Scientist: What surface does this minibinder cover on its target, a predicted transcriptional regulator from Eggerthellaceae?

The target is: MKNPFKKSIEISEFHAYDYLDSNETIAAFLSAALEENDPEFFQKALGEVARARGMAAVAQKAGVGRESLYKSLSAEGNPRFATIMDVLDALGFKLTVTPNA

The starting binder is: MSEEEKKKEELIEEYKRMVRIFAKALRKNKGKEAKVKLAGMLAMYILRFLVAKTGKKPSLAVVAGLTPEEALELAEKILKGEPEDVLKELKEME

This is the structural model for those sequences.
């Protein structure tokens, strides 16, 4: 059972959110994305997670409009850091800071 | 460079980045179920990268059947710039 979404799937239909269905996998994905030190990339990664959990539900918990969140987490978005923090909290995640070695 | 070639290069770099991301996530994760799902994500981005980079499409059945260890090994070769070696290994797994 290595690919639960294998049946009749075209290569262009594979999306990260089809596999991000547990807190453990989501945390691993977002943490790895943060290590790229690319805010736009992390923004898009967070958008994938929000879509996986339901954009409307995430927006409601984060205290933002659904359409506003959709745009903020798109490739063209420029969300405030406070918005990023609110979305992570709504998803049940916290940011921490770890010193480099 | 044509607009088509530029778009293809952007996709190649995006897929390579996703290979790197899921390889990192897979190495750090100790949960068996999470490792299987992360390996699935890694395998699919390996496939997307290879198609975009080389134009050759490895067997979906082989790619879907990669273990976490096999997916990580192939990812390392992709990140080293060795996509033809990866294609050869995938063909041998058929």
């Amino acid at each position: 059972m290595k690919n639960p979404f294998k049946k009749s799937i075209e290569i262009s239909e594979f999306h990260a959110y089809d596999y991000l269905d547990s807190n453990e996998t989501i945390a691993a994905f977002l943490s790895a994305a943060l290590e790229e030190n690319d805010p736009e990339f992390f923004q898009k990664a967070l958008g994938e997670v929000a879509r996986a959990r339901g954009m409307a539900a995430v927006a409601q918990k984060a205290g933002v409009g659904r359409e506003s969140l959709y745009k903020s987490l798109s490739a063209e978005g420029n969300p405030r850091f406070a918005t990023i923090m609110d979305v992570l909290d709504a998803l049940g995640f916290k940011l921490t800071v770890t010193p480099n070695a | 460079m044509s607009e088509e070639e530029k778009k293809k290069e952007e996709l190649i770099e995006e897929y390579k980045r996703m290979v790197r991301i899921f390889a990192k996530a897979l190495r750090k994760n100790k949960g068996k179920e999470a490792k299987v799902k992360l390996a699935g994500m890694l395998a699919m981005y390996i496939l997307r990268f290879l198609v975009a980079k080389t134009g050759k499409k490895p067997s979906l059945a082989v790619v879907a059947g990669l273990t976490p260890e096999e997916a990580l090994e192939l990812a390392e070769k992709i990140l080293k710039g060795e996509p033809e070696d990866v294609l050869k290994e995938l063909k041998e797994m058929e």

Colleague: Binder helix 1 covers a helical patch where target Ala28, Phe29, Ala32 and Phe41 are bordered by acidic Glu35, Glu36 and Asp38. Helix 2 lies against target Ile11, Phe14, Ala16 and Tyr19. All structures and binding effects here are computed, with no experimental measurement behind them.

Scientist: What does Ile21Val do to the binder?

Colleague: Predicted affinity rises sharply, making this the running best. Both side chains reach from helix 1 to target Phe29, Ala32, Glu36 and Phe41, so the contacts alone don't explain the gain. Valine is branched like isoleucine but one carbon smaller, and may fit with less crowding.

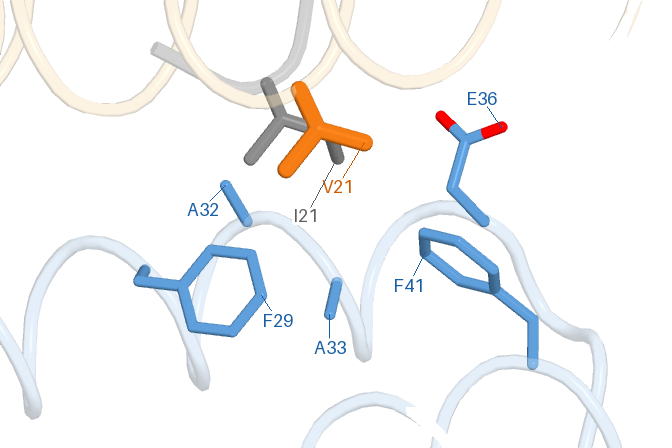
Ile21Val near target Phe29, Ala32 and Phe41, with the old side chain gray, the new one orange and target residues blue. Here and below, any dashes link polar atoms that lie close in one sampled model; some don't hold up in repeat predictions, and the text doesn't count them.

Scientist: And adding Ala25Ile/Gly65Phe?

Colleague: The modelled interaction gets weaker. Binder Ala25 touches target Ala28, and isoleucine also reaches Phe29 and Ala32. In helix 3, Phe65 rests against target Lys6, which glycine only grazes. The added bulk may crowd the interface, though either mutation could be responsible.

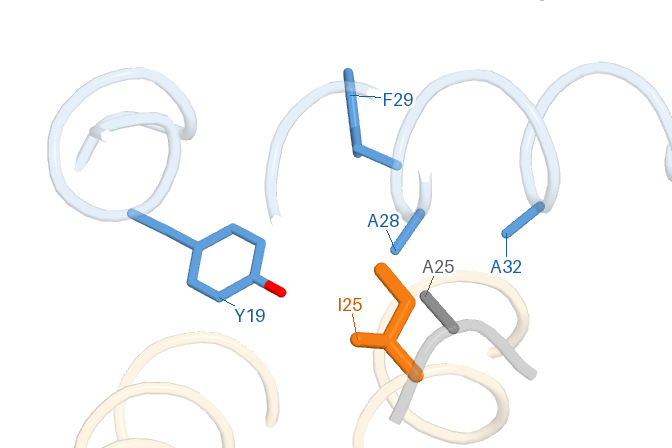
Ala25Ile with target Tyr19, Ala28, Phe29 and Ala32.

Scientist: What about Val21Asn/Glu94Pro?

Colleague: It is a far poorer predicted binder, with no reliable placement on the target. Binder Glu94 ends the chain and has no consistent target partner, so the likelier cause is putting a polar amide against target Phe29 and Phe41.

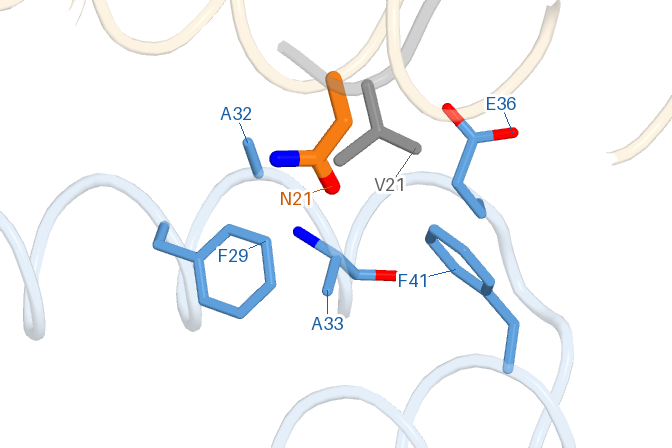
Val21Asn with target Phe29, Ala32 and Phe41.

Scientist: How does Arg17Lys/Lys28Ser fare?

Colleague: Predicted affinity decreases. In helix 1, Lys17 keeps arginine's salt bridge to target Asp38 but drops the one to Glu36. Short, neutral Ser28 gives up the bridge to target Glu35. Reduced charge pairing along this acidic edge is a plausible cause.

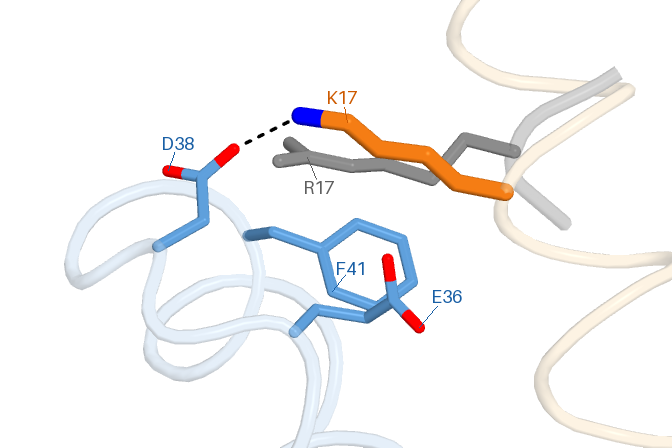
Arg17Lys with target Glu36, Asp38 and Phe41.

Scientist: And Thr67Ser?

Colleague: Predicted affinity is essentially unchanged, and the running best stays. This binder loop threonine only brushes target Asn3, and serine makes no lasting contact, so the missing methyl seems unimportant.

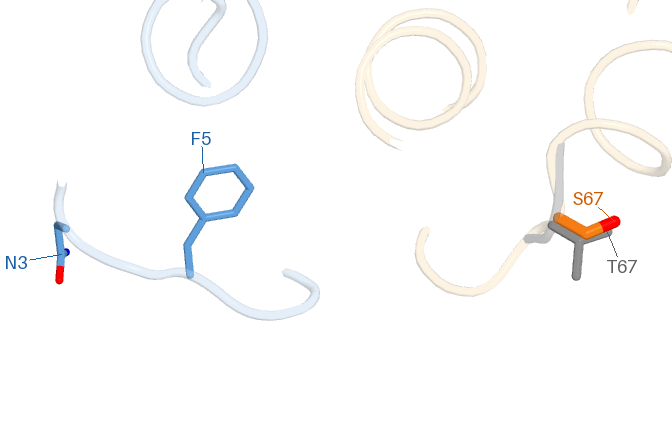
Thr67Ser with target Asn3 and Phe5.

Scientist: What happens with Asn29Tyr/Thr67Leu?

Colleague: This mutant underperforms in silico. In the loop after helix 1, Tyr29 lies against target Glu24 and Ala28, which asparagine hardly reaches. Leu67 finds no stable partner, and binder Leu60 loses contact with target Glu10. The ring may be awkward in this loop, but the contacts give no clear cause.

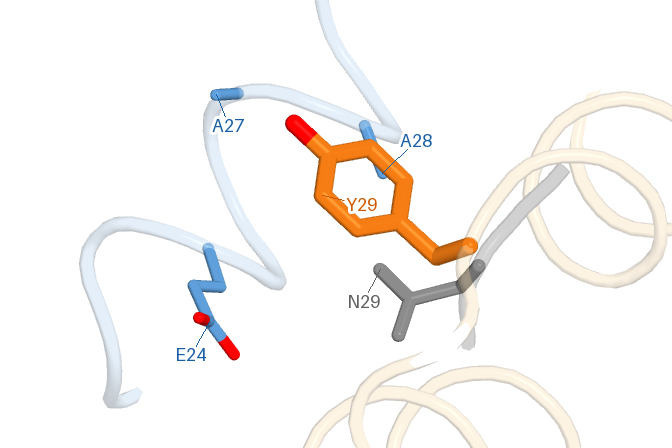
Asn29Tyr with target Glu24, Ala27 and Ala28.

Scientist: How about Lys24Leu/Ala25Leu?

Colleague: Predicted affinity falls. Binder position 24 trades its salt bridge with target Glu36 for contact with Ala32, while Leu25 extends beyond target Ala28 to Phe29. The binder shifts, and its Lys28 loses target Glu35. Both mutants that enlarge Ala25 do worse, suggesting limited room, although neither isolates that change.

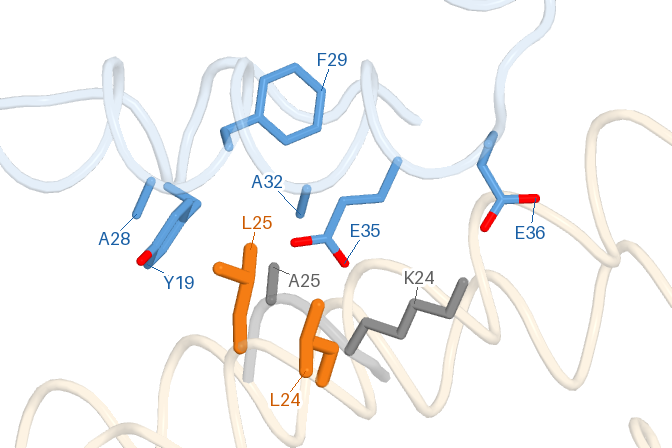
Lys24Leu/Ala25Leu with target Ala28, Phe29, Ala32 and Glu36.

Scientist: What does Met41Phe/Glu94Tyr do?

Colleague: The modelled interaction gets much weaker, and no dependable complex emerges. Met41, in binder helix 2, nestles against target Ala16 and Tyr19, where a rigid ring may not fit. The terminal mutation comes along with it, so the cause isn't isolated.

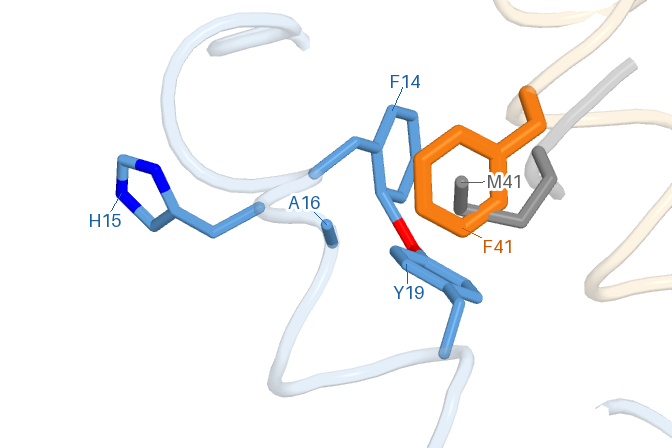
Met41Phe with target Phe14, His15, Ala16 and Tyr19.

Scientist: And Met41Tyr alone?

Colleague: Predicted affinity falls steeply, again without a trustworthy bound arrangement. Here an aromatic replacement is enough by itself, which suggests that the space by target Ala16 and Tyr19 suits methionine's slender, flexible chain.

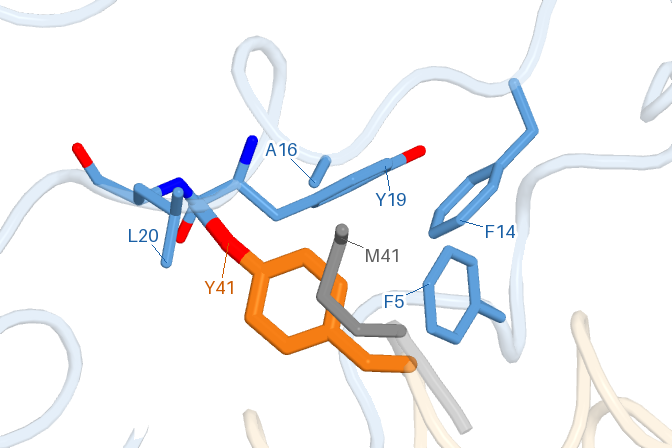
Met41Tyr with target Phe14, Ala16, Tyr19 and Leu20.

Scientist: What about Val21Ala?

Colleague: It is a poorer predicted binder. Alanine still meets target Phe29 and Phe41 but no longer reaches Ala32 or Glu36. This position appears to select for size as well as hydrophobicity, with isoleucine too large and alanine too small.

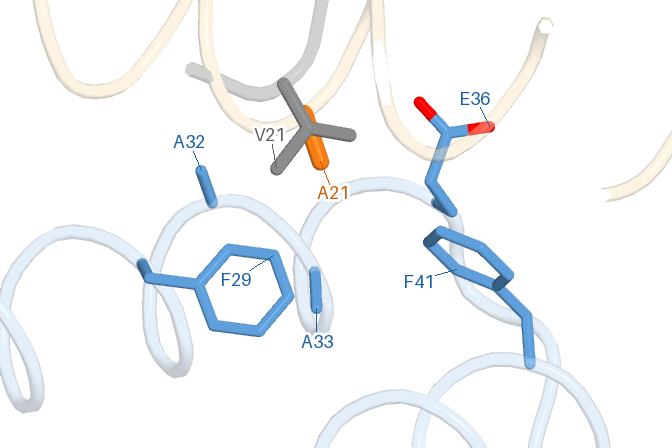
Val21Ala with target Phe29, Ala32, Glu36 and Phe41.

Scientist: How does Val62Lys/Met93Glu compare?

Colleague: It is about level in silico and isn't kept. These positions, in binder helices 3 and 5, have no persistent target contact before or after, which probably explains why charges are tolerated.

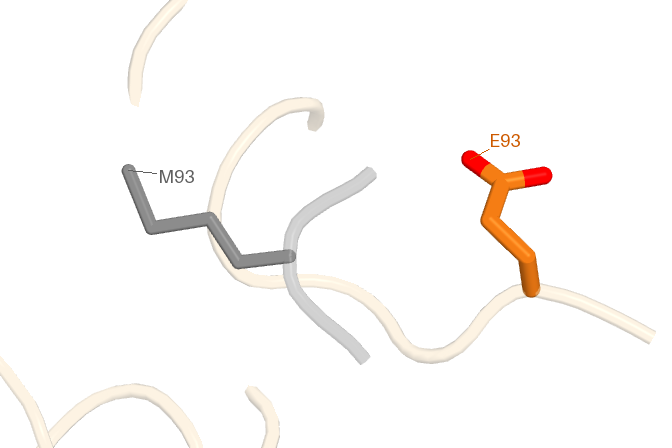
Met93Glu, with the old binder laid onto the new pose and no target residue close enough to draw.

Scientist: And Asn29Val/Ala34Gly?

Colleague: Predicted affinity increases greatly, and both mutations join Val21 in the running best. Val29 settles against target Glu24, which asparagine only skims. In helix 2, Ala34 lightly touches target Glu24 and Thr25, while glycine grazes just Thr25. Binder Lys28 also gains contact with target Ala28, Ser31 and Ala32. A compact loop residue and a missing methyl may let the surfaces seat more closely, but the credit belongs to the pair.

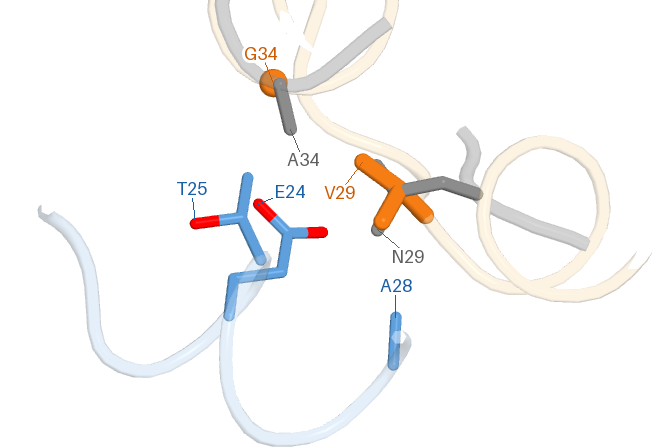
Asn29Val/Ala34Gly with target Glu24, Thr25 and Ala28.

Scientist: What does Arg20Tyr/Ala64Met do on that background?

Colleague: The modelled interaction weakens. Tyr20, in helix 1, touches target Glu36 but cannot replace arginine's salt bridge. In helix 3, Met64 exchanges alanine's contact with target Phe5 for a glancing one with Tyr19. The binder moves, and its Lys24 also loses its bridge to target Glu36, so lost charge pairing may again contribute.

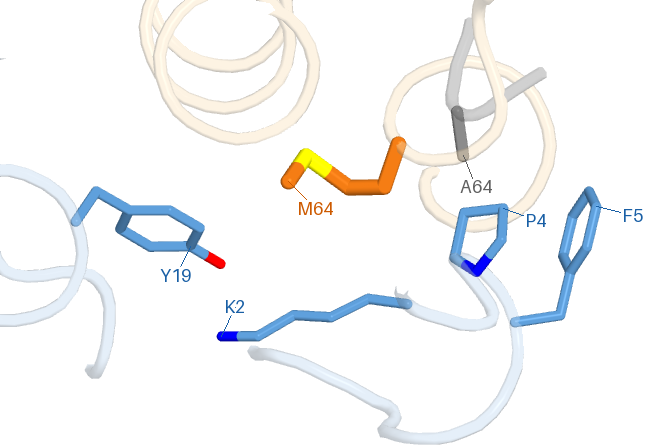
Ala64Met with target Lys2, Pro4, Phe5 and Tyr19.

Scientist: How about Arg17Lys/Phe22Leu?

Colleague: It outperforms the running best in silico and replaces it. Lys17 bridges to target Asp38 and touches Phe41 and Glu36, though without arginine's bridge to the latter. Leu22, also in helix 1, keeps phenylalanine's contact with target Phe29. Binder Met18 regains contact with that ring, and Val21 reaches target Ala33, so the smaller leucine may help its neighbours settle. Lys17 also appears in the weaker Lys28Ser mutant, so it can't be called beneficial by itself.

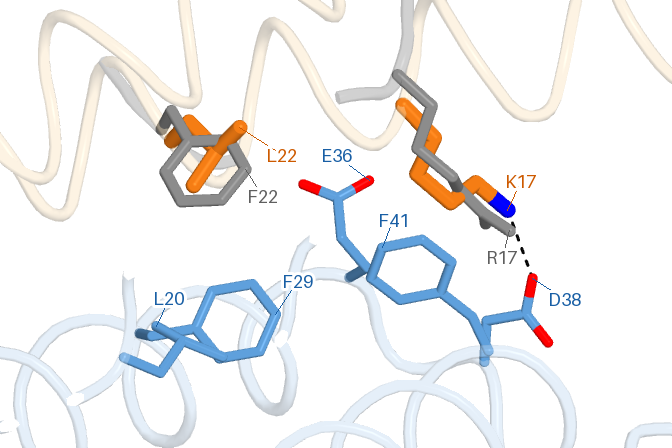
Arg17Lys/Phe22Leu with target Phe29, Glu36, Asp38 and Phe41.

Scientist: And Lys30Asp/Arg48His?

Colleague: Predicted affinity holds about steady, so neither is carried forward. Binder loop position 30 keeps its hydrogen bond to target Glu24, a backbone interaction, although aspartate brings like charges together. In helix 2, His48 retains arginine's contact with target Phe14 and adds Ile11. The effects may be small or may cancel.

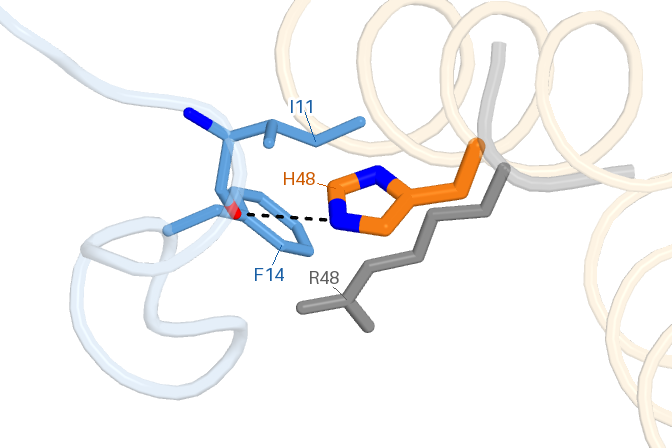
Arg48His with target Ile11 and Phe14.

Scientist: What about Leu60Lys/Gly65Glu?

Colleague: The modelled interaction is about as strong as before, and the running best stands. Binder Leu60 lies against target Ile9 and Glu10, whereas lysine merely brushes Glu10. Glu65 makes faint contact with target Lys2 and Lys6, where glycine has no regular partner. This part of helix 3 seems peripheral.

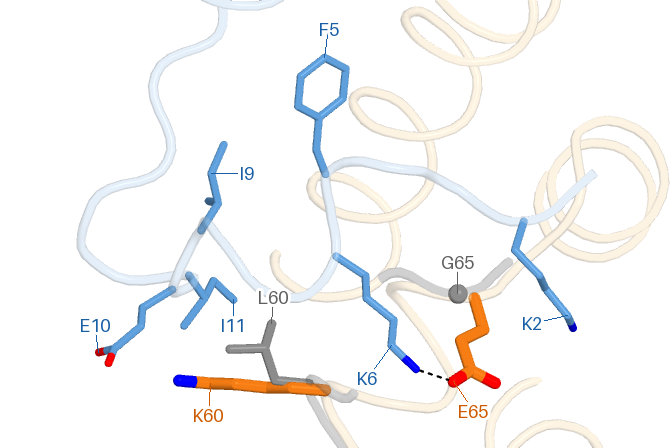
Leu60Lys/Gly65Glu with target Lys2, Lys6, Ile9 and Glu10.

Scientist: Which design is best overall?

Colleague: The one carrying Arg17Lys/Ile21Val/Phe22Leu/Asn29Val/Ala34Gly, a far better predicted binder than the start, with a confidently modelled interface.

Its sequence is: MSEEEKKKEELIEEYKKMVRVLAKALRKVKGKEGKVKLAGMLAMYILRFLVAKTGKKPSLAVVAGLTPEEALELAEKILKGEPEDVLKELKEME

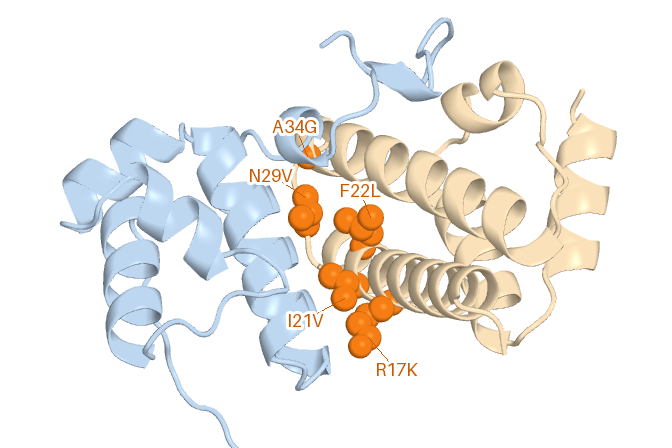
The final complex, with the target pale blue, the binder pale orange and side chains that differ from the start as orange spheres.

Scientist: So what does this target want from a binder?

Colleague: The predictions favor moderately sized hydrophobic side chains over target Phe29 and Phe41: valine at binder position 21 above all, with Met18, Leu22 and a small Ala25. Around them, they favor positive charges at binder positions 17, 20, 24 and 28, facing target Glu35, Glu36 and Asp38. They also favor Val29 paired with Gly34 beside target Glu24 and Thr25, and flexible Met41 against target Ala16 and Tyr19.

They argue most strongly against aromatic rings at binder position 41, and against moving 21 away from valine's size. With less certainty, because those mutations come in pairs, they also disfavor a polar residue at 21, bulk at 25 or 29, and removing the positive charges along the target's acidic edge.